The target was a copper amine oxidase-like N-terminal domain-containing protein from Lentisphaera, possibly a single domain of it: MRKNILIFALLSALSFSCINTPANLKNEEGQYVARNGKVIVHLDKQATDLFYPSLKYLADDLGAQITYSSKTKLAMQGKLDKGYEVSIELEQKLKSVCEVRVYSSRHKKPNDILSNQVISELLPLLQ

The starting design was a helical minibinder of 90 residues: SEEEELEEILEEMAELLEEAEELYYQSGSGEIYELAEKVQKYYLKFKKLMRRRRRRREEGEEPDEEDEEELEEIAEEFRELLEEFKRMLQ

Computed backbone of the complex, before any changes:
């Protein structure tokens, strides 16, 4: 039992050391921080009003090849070169609150850096 | 040609970004994360400007002078980031 406790404490310390940067909080500049490739933002907007602006951002500003889009599901996906992929989902959580979810990957691995860039560029266009 | 130079710079940016992302996932280094974030920002902007440049050429227009200046500025900032990255590896 005591050996198991030491192993848990050691693993916790190693995990904490390995995940010490921009991880779980907004940084000092107020930027959202992606976690496991995903960033979630809530806006005082209607999800149906945000669909085409988000799709336009993916296609025009980001330059992605749109591989999926559904106004019914309020979701879209695009591919970039070098193995990058971005998806955006919109969901009306409350009458006045839309949840915007951005997920990015590179070669099928979650990519926090791209998601942070996408949300920083997308949000101004949605407000 | 000028187009070949721009494409070469873009490829170098993609290579640095890949290396920096891999090192970040291995080390968790905040310095490497911040560098990769800057490279990613410049990479995306450079690609966007190159797409606009190509589109204007296809429409028979001359390159936008402000865009050309921004491409050159990004290339200079990238070279500084590349040198910074190399110092981190030493």

The site on the target combined hydrophobic side chains (L62, Y84, I113, L114) with acidic (D60, D61, D81), basic (K82, R106) and neutral polar ones (N111, N116, Q117). The binder met it with its first two helices. All structures and changes in binding described here were computed, not measured. Each round tested one substitution against the reference, the best design up to that point.

The first round changed E to T at position 21 in helix 1, where the glutamate hydrogen-bonded to target Y84 and N111 and formed a salt bridge with R106. Predicted affinity fell. The variant could not be placed reliably, perhaps because a short, neutral side chain could not maintain this polar network.

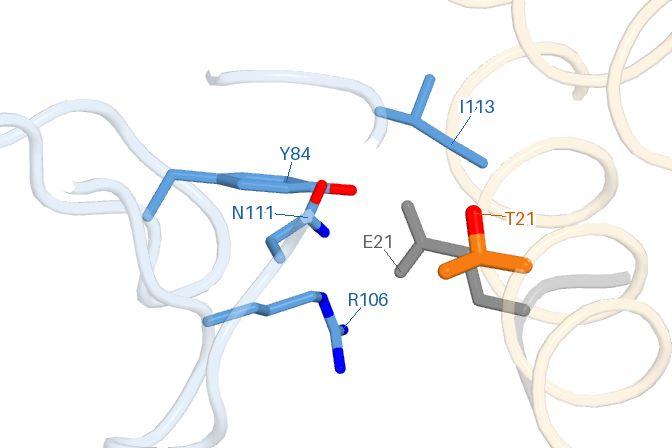
E to T at position 21 near target Y84, R106, N111 and I113, with the old side chain gray, the new one orange and target residues blue. In every panel, a dashed line is a polar contact in that particular model; the discussion ignores those that don't recur across predictions.

Round 2 substituted E to D at position 37 in helix 2, a residue that made a backbone hydrogen bond with target Q117. The variant came out behind in the prediction, with an uncertain binding mode. Aspartate holds the same charge nearer the helix, which may have been unfavorable here.

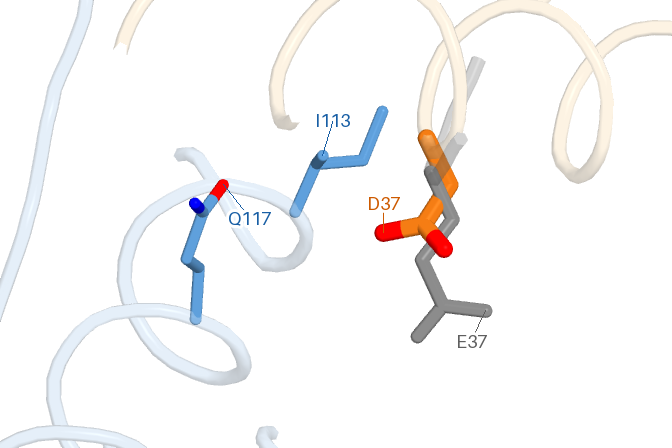
E to D at position 37, with target I113 and Q117.

Binder E11 formed a salt bridge with target K82, and round 3 changed E to Q at this position. The result was inferior by the score, and no dependable complex emerged. Glutamine has nearly the same shape, so the missing charge was the likely cause.

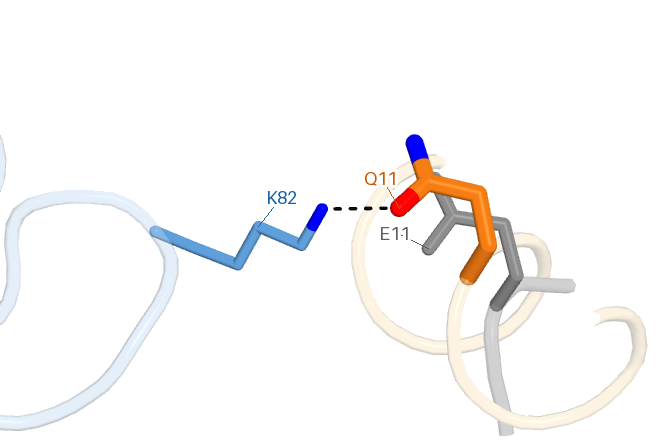
E to Q at position 11, with target K82.

In round 4, Y to F at position 33 altered a ring that lay against target I113 and hydrogen-bonded to N116. Predicted affinity rose, and this design became the reference. The ring stayed on I113, while binder E37 took up a hydrogen bond to N116 and binder E21 gained contact with I113. The hydroxyl appeared dispensable beside this hydrophobic residue.

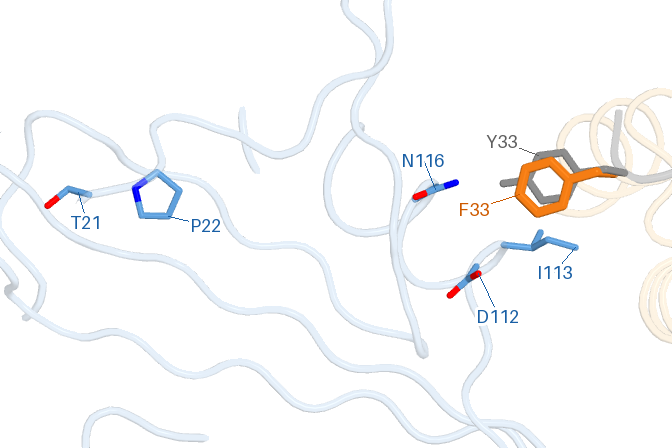
Y to F at position 33, with target T21, P22, D112, I113 and N116.

Round 5 introduced E to S at position 37, where the glutamate now touched target I113 and bonded to N116. Serine came out ahead in the prediction and was kept. It only grazed I113, and binder E21 lost contact with that residue, but binder Q40 reached target L114. Taken with the aspartate result, this suggested that shedding the charge helped more than shortening the side chain.

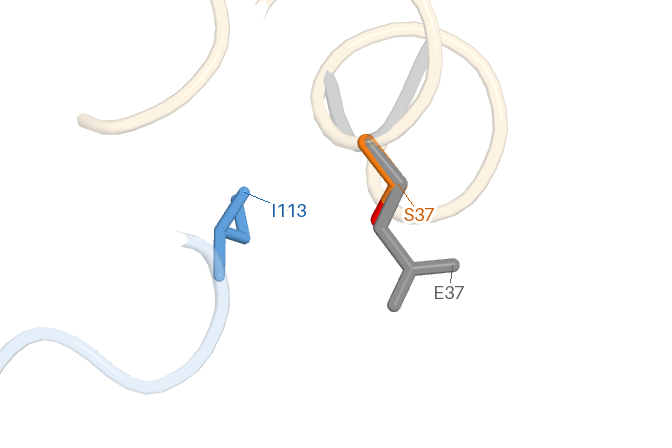
E to S at position 37, with target I113 and the old binder superimposed on the new pose.

Round 6 made the substitution E to P at position 65, a helix 3 residue with no persistent target contact. Predicted affinity was essentially unchanged, and the reference stood. Proline also stayed clear of the target, although binder E21 gained packing against Y84.

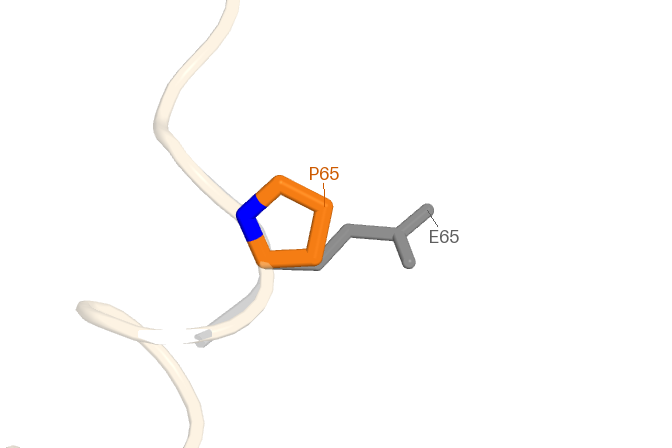
E to P at position 65, with the old binder overlaid on the new pose and no target residue near enough to draw.

Binder R51, in helix 2, hydrogen-bonded to the backbone of target D60 and D61. With R to F at position 51 in round 7, predicted affinity fell sharply. No reliable pose was found, probably because phenylalanine cannot donate hydrogen bonds to backbone carbonyls.

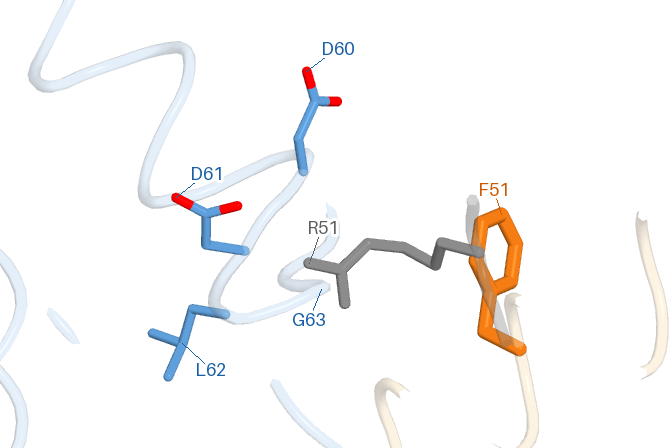
R to F at position 51, with target D60, D61, L62 and G63.

Round 8 tested A to W at position 36, where alanine just brushed target I113. Tryptophan was inferior by the score. It found no stable contact, and the binder shifted: K47 gained packing on target D81, but helix 1 lost contacts with K82 and R106. The bulky ring seemed incompatible with the earlier arrangement.

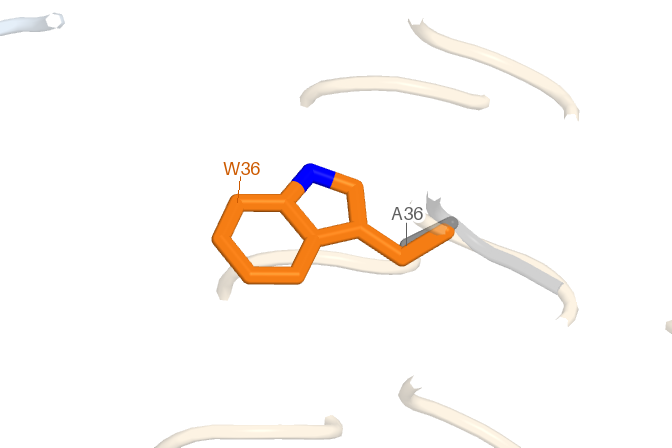
A to W at position 36, with the old binder overlaid on the new pose and no target residue within drawing range.

In round 9, Q to E at position 40 replaced a side chain resting on target I113 and L114. The variant came out far behind in the prediction. Glutamate kept I113 and hydrogen-bonded to Y84, but lost L114. Burying a charge among hydrophobic residues probably cost more than the new bond returned.

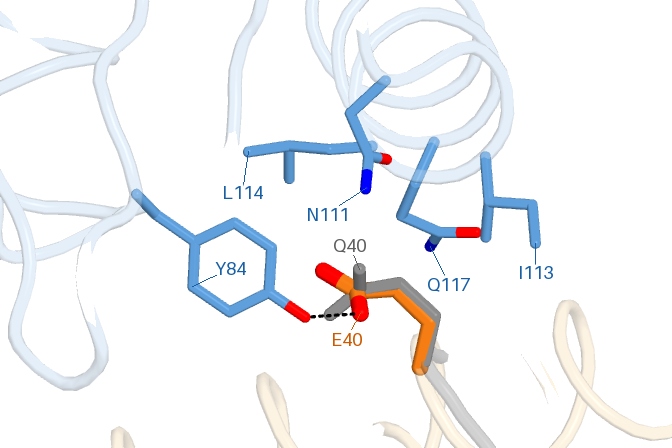
Q to E at position 40, with target Y84, N111, I113, L114 and Q117.

Round 10 changed E to V at position 18, where glutamate both lay along target R106 and formed a salt bridge with it. Predicted affinity rose, giving a new reference. Valine retained the packing, though both E18 and E21 salt bridges to R106 were gone. Binder E21 now packed against target Y84, and binder Y25 against K109. Nonpolar contact apparently served better here than ion pairing.

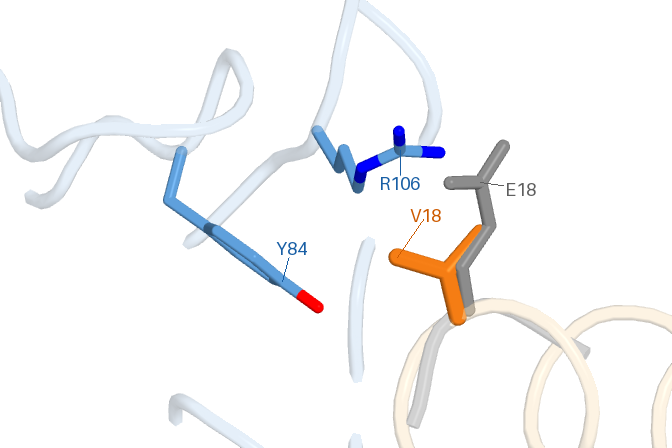
E to V at position 18, with target Y84 and R106.

Round 11 tried E to L at position 21, whose glutamate touched target Y84 and still hydrogen-bonded to it and N111. Leucine was markedly inferior by the score and gave no trustworthy complex. It may have been too bulky to sit among these polar groups without bonding to them.

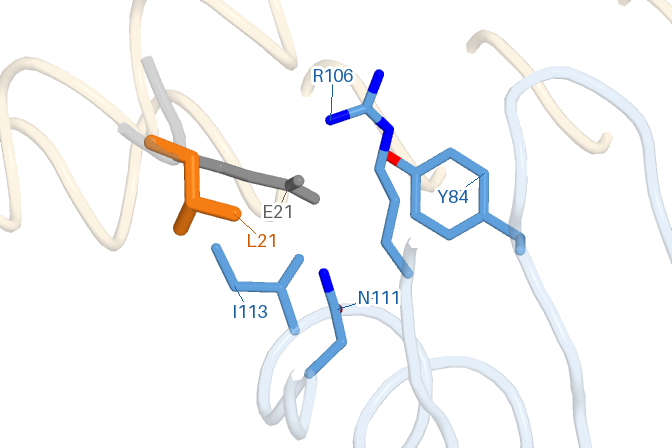
E to L at position 21, with target Y84, R106, N111 and I113 and the variant overlaid on the earlier pose.

Round 12 repeated E to T at position 21, starting from those same contacts with target Y84 and N111. The variant came out ahead in the prediction and was adopted. Threonine packed against target I113, as did binder A36, and binder Y25 moved from K109 to hydrogen-bond with D112. Binder L17 lost target Y84, and binder Y43 its bond to D81. The reversal from the first round reflected the altered background of F33, S37 and V18. Plausibly, with the R106 salt bridge already gone, the glutamate had less to lose, and a compact replacement fitted where leucine had not.

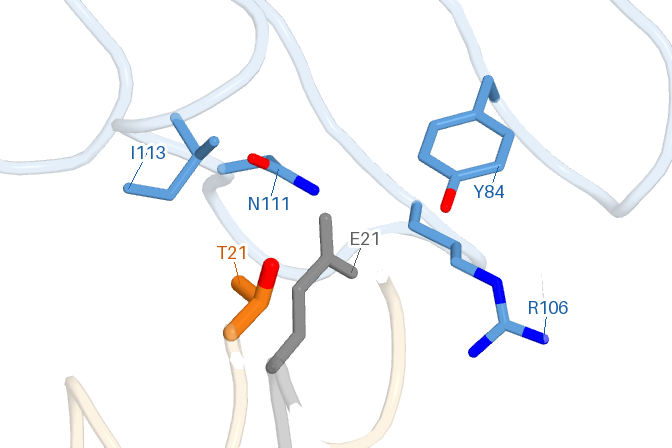
E to T at position 21 in the later background, with target Y84, R106, N111 and I113.

E to M at position 68, in round 13, involved a helix 3 residue with no lasting target contact. The prediction hardly moved, and the substitution was dropped. Methionine likewise remained off the interface.

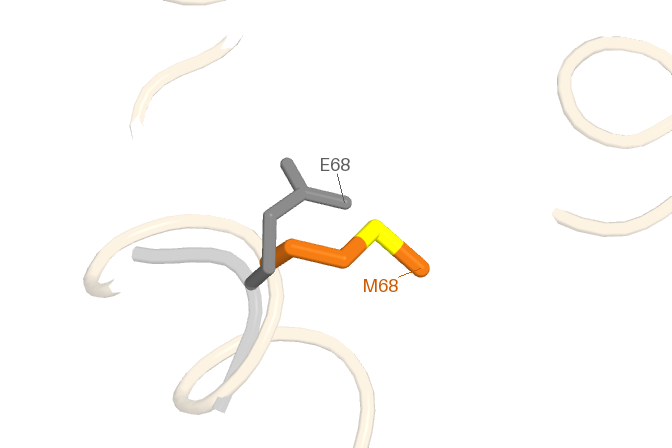
E to M at position 68, with no target residue close enough to show.

Round 14 placed L to Y at position 10, where leucine had no consistent partner on the target. The variant came out level and was not retained. Both the new tyrosine and binder Y43 hydrogen-bonded to target D81, and binder R51 touched G63, but these additions brought no evident benefit.

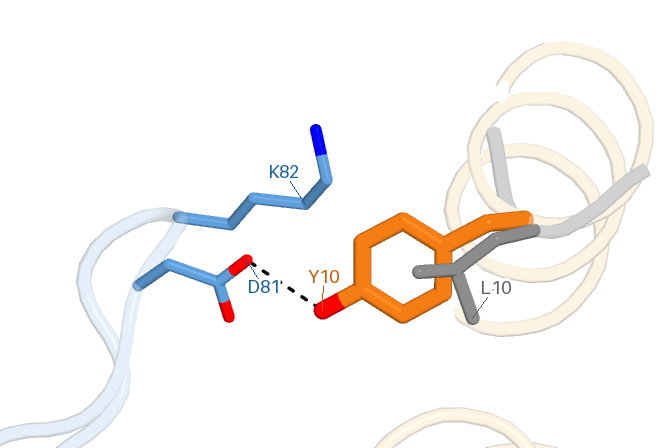
L to Y at position 10, with target D81 and K82.

In round 15, Q to M at position 40 replaced a glutamine then touching target I113, L114 and Q117. Methionine was superior by the score and became the reference. It kept those contacts and added Y84, while binder Y43 regained its bond to target D81. A flexible, nonpolar side chain probably suited the patch that had disfavored glutamate.

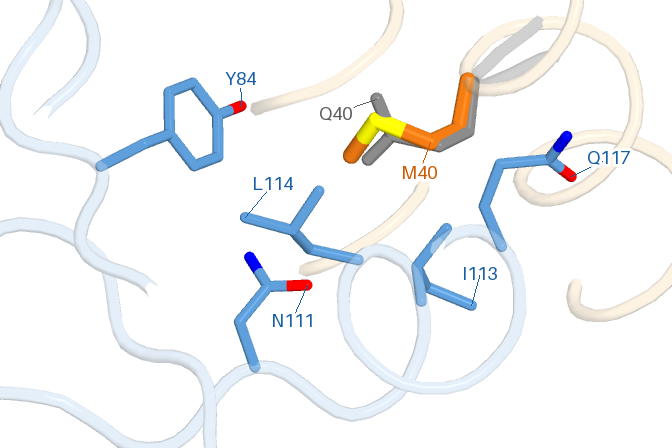
Q to M at position 40, with target Y84, N111, I113, L114 and Q117.

Round 16 changed Y to R at position 25. The tyrosine lay against target D112 and hydrogen-bonded to its side chain and to the backbone of P110 and D112. Predicted affinity held steady, so the reference was kept. Arginine merely skimmed target K109, and the contacts did not explain why losing those bonds cost so little.

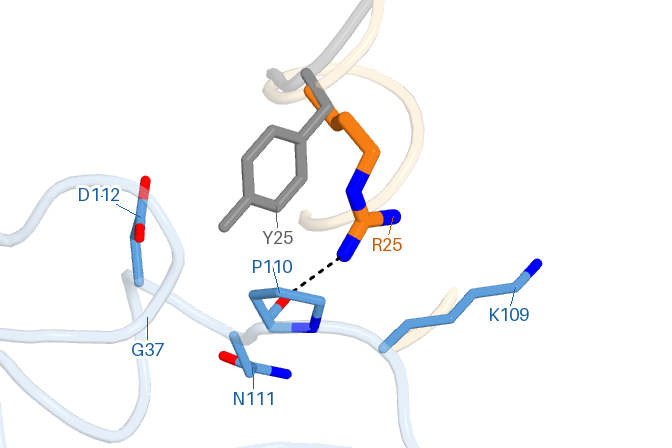
Y to R at position 25, with target G37, K109, P110, N111 and D112.

The best design, from round 15, carried V18, T21, F33, S37 and M40. It came out far ahead of the start in the prediction, with a confidently modelled interface, and had this sequence: SEEEELEEILEEMAELLVEATELYYQSGSGEIFELASKVMKYYLKFKKLMRRRRRRREEGEEPDEEDEEELEEIAEEFRELLEEFKRMLQ

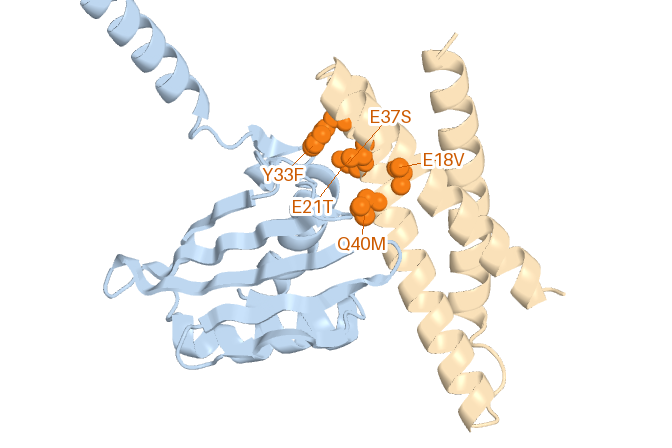
The final complex, with the target pale blue, the binder pale orange and side chains differing from the start as orange spheres.

Overall, the predictions favored uncharged side chains around target Y84, I113 and L114: methionine at binder position 40, phenylalanine at 33, and small residues at 36 and 37. Valine was preferred at 18, against target R106, and threonine at 21, but only in the later background. Around this center, they favored keeping binder E11 opposite target K82 and binder R51 at the D60 and D61 backbone. Binder K47 and K48 paired with target D81 and D61, and binder L44 covered L62, though these positions went untested. The predictions argued against acidic residues at 37 or 40, tryptophan at 36, leucine at 21, and removing the charged groups at 11 or 51.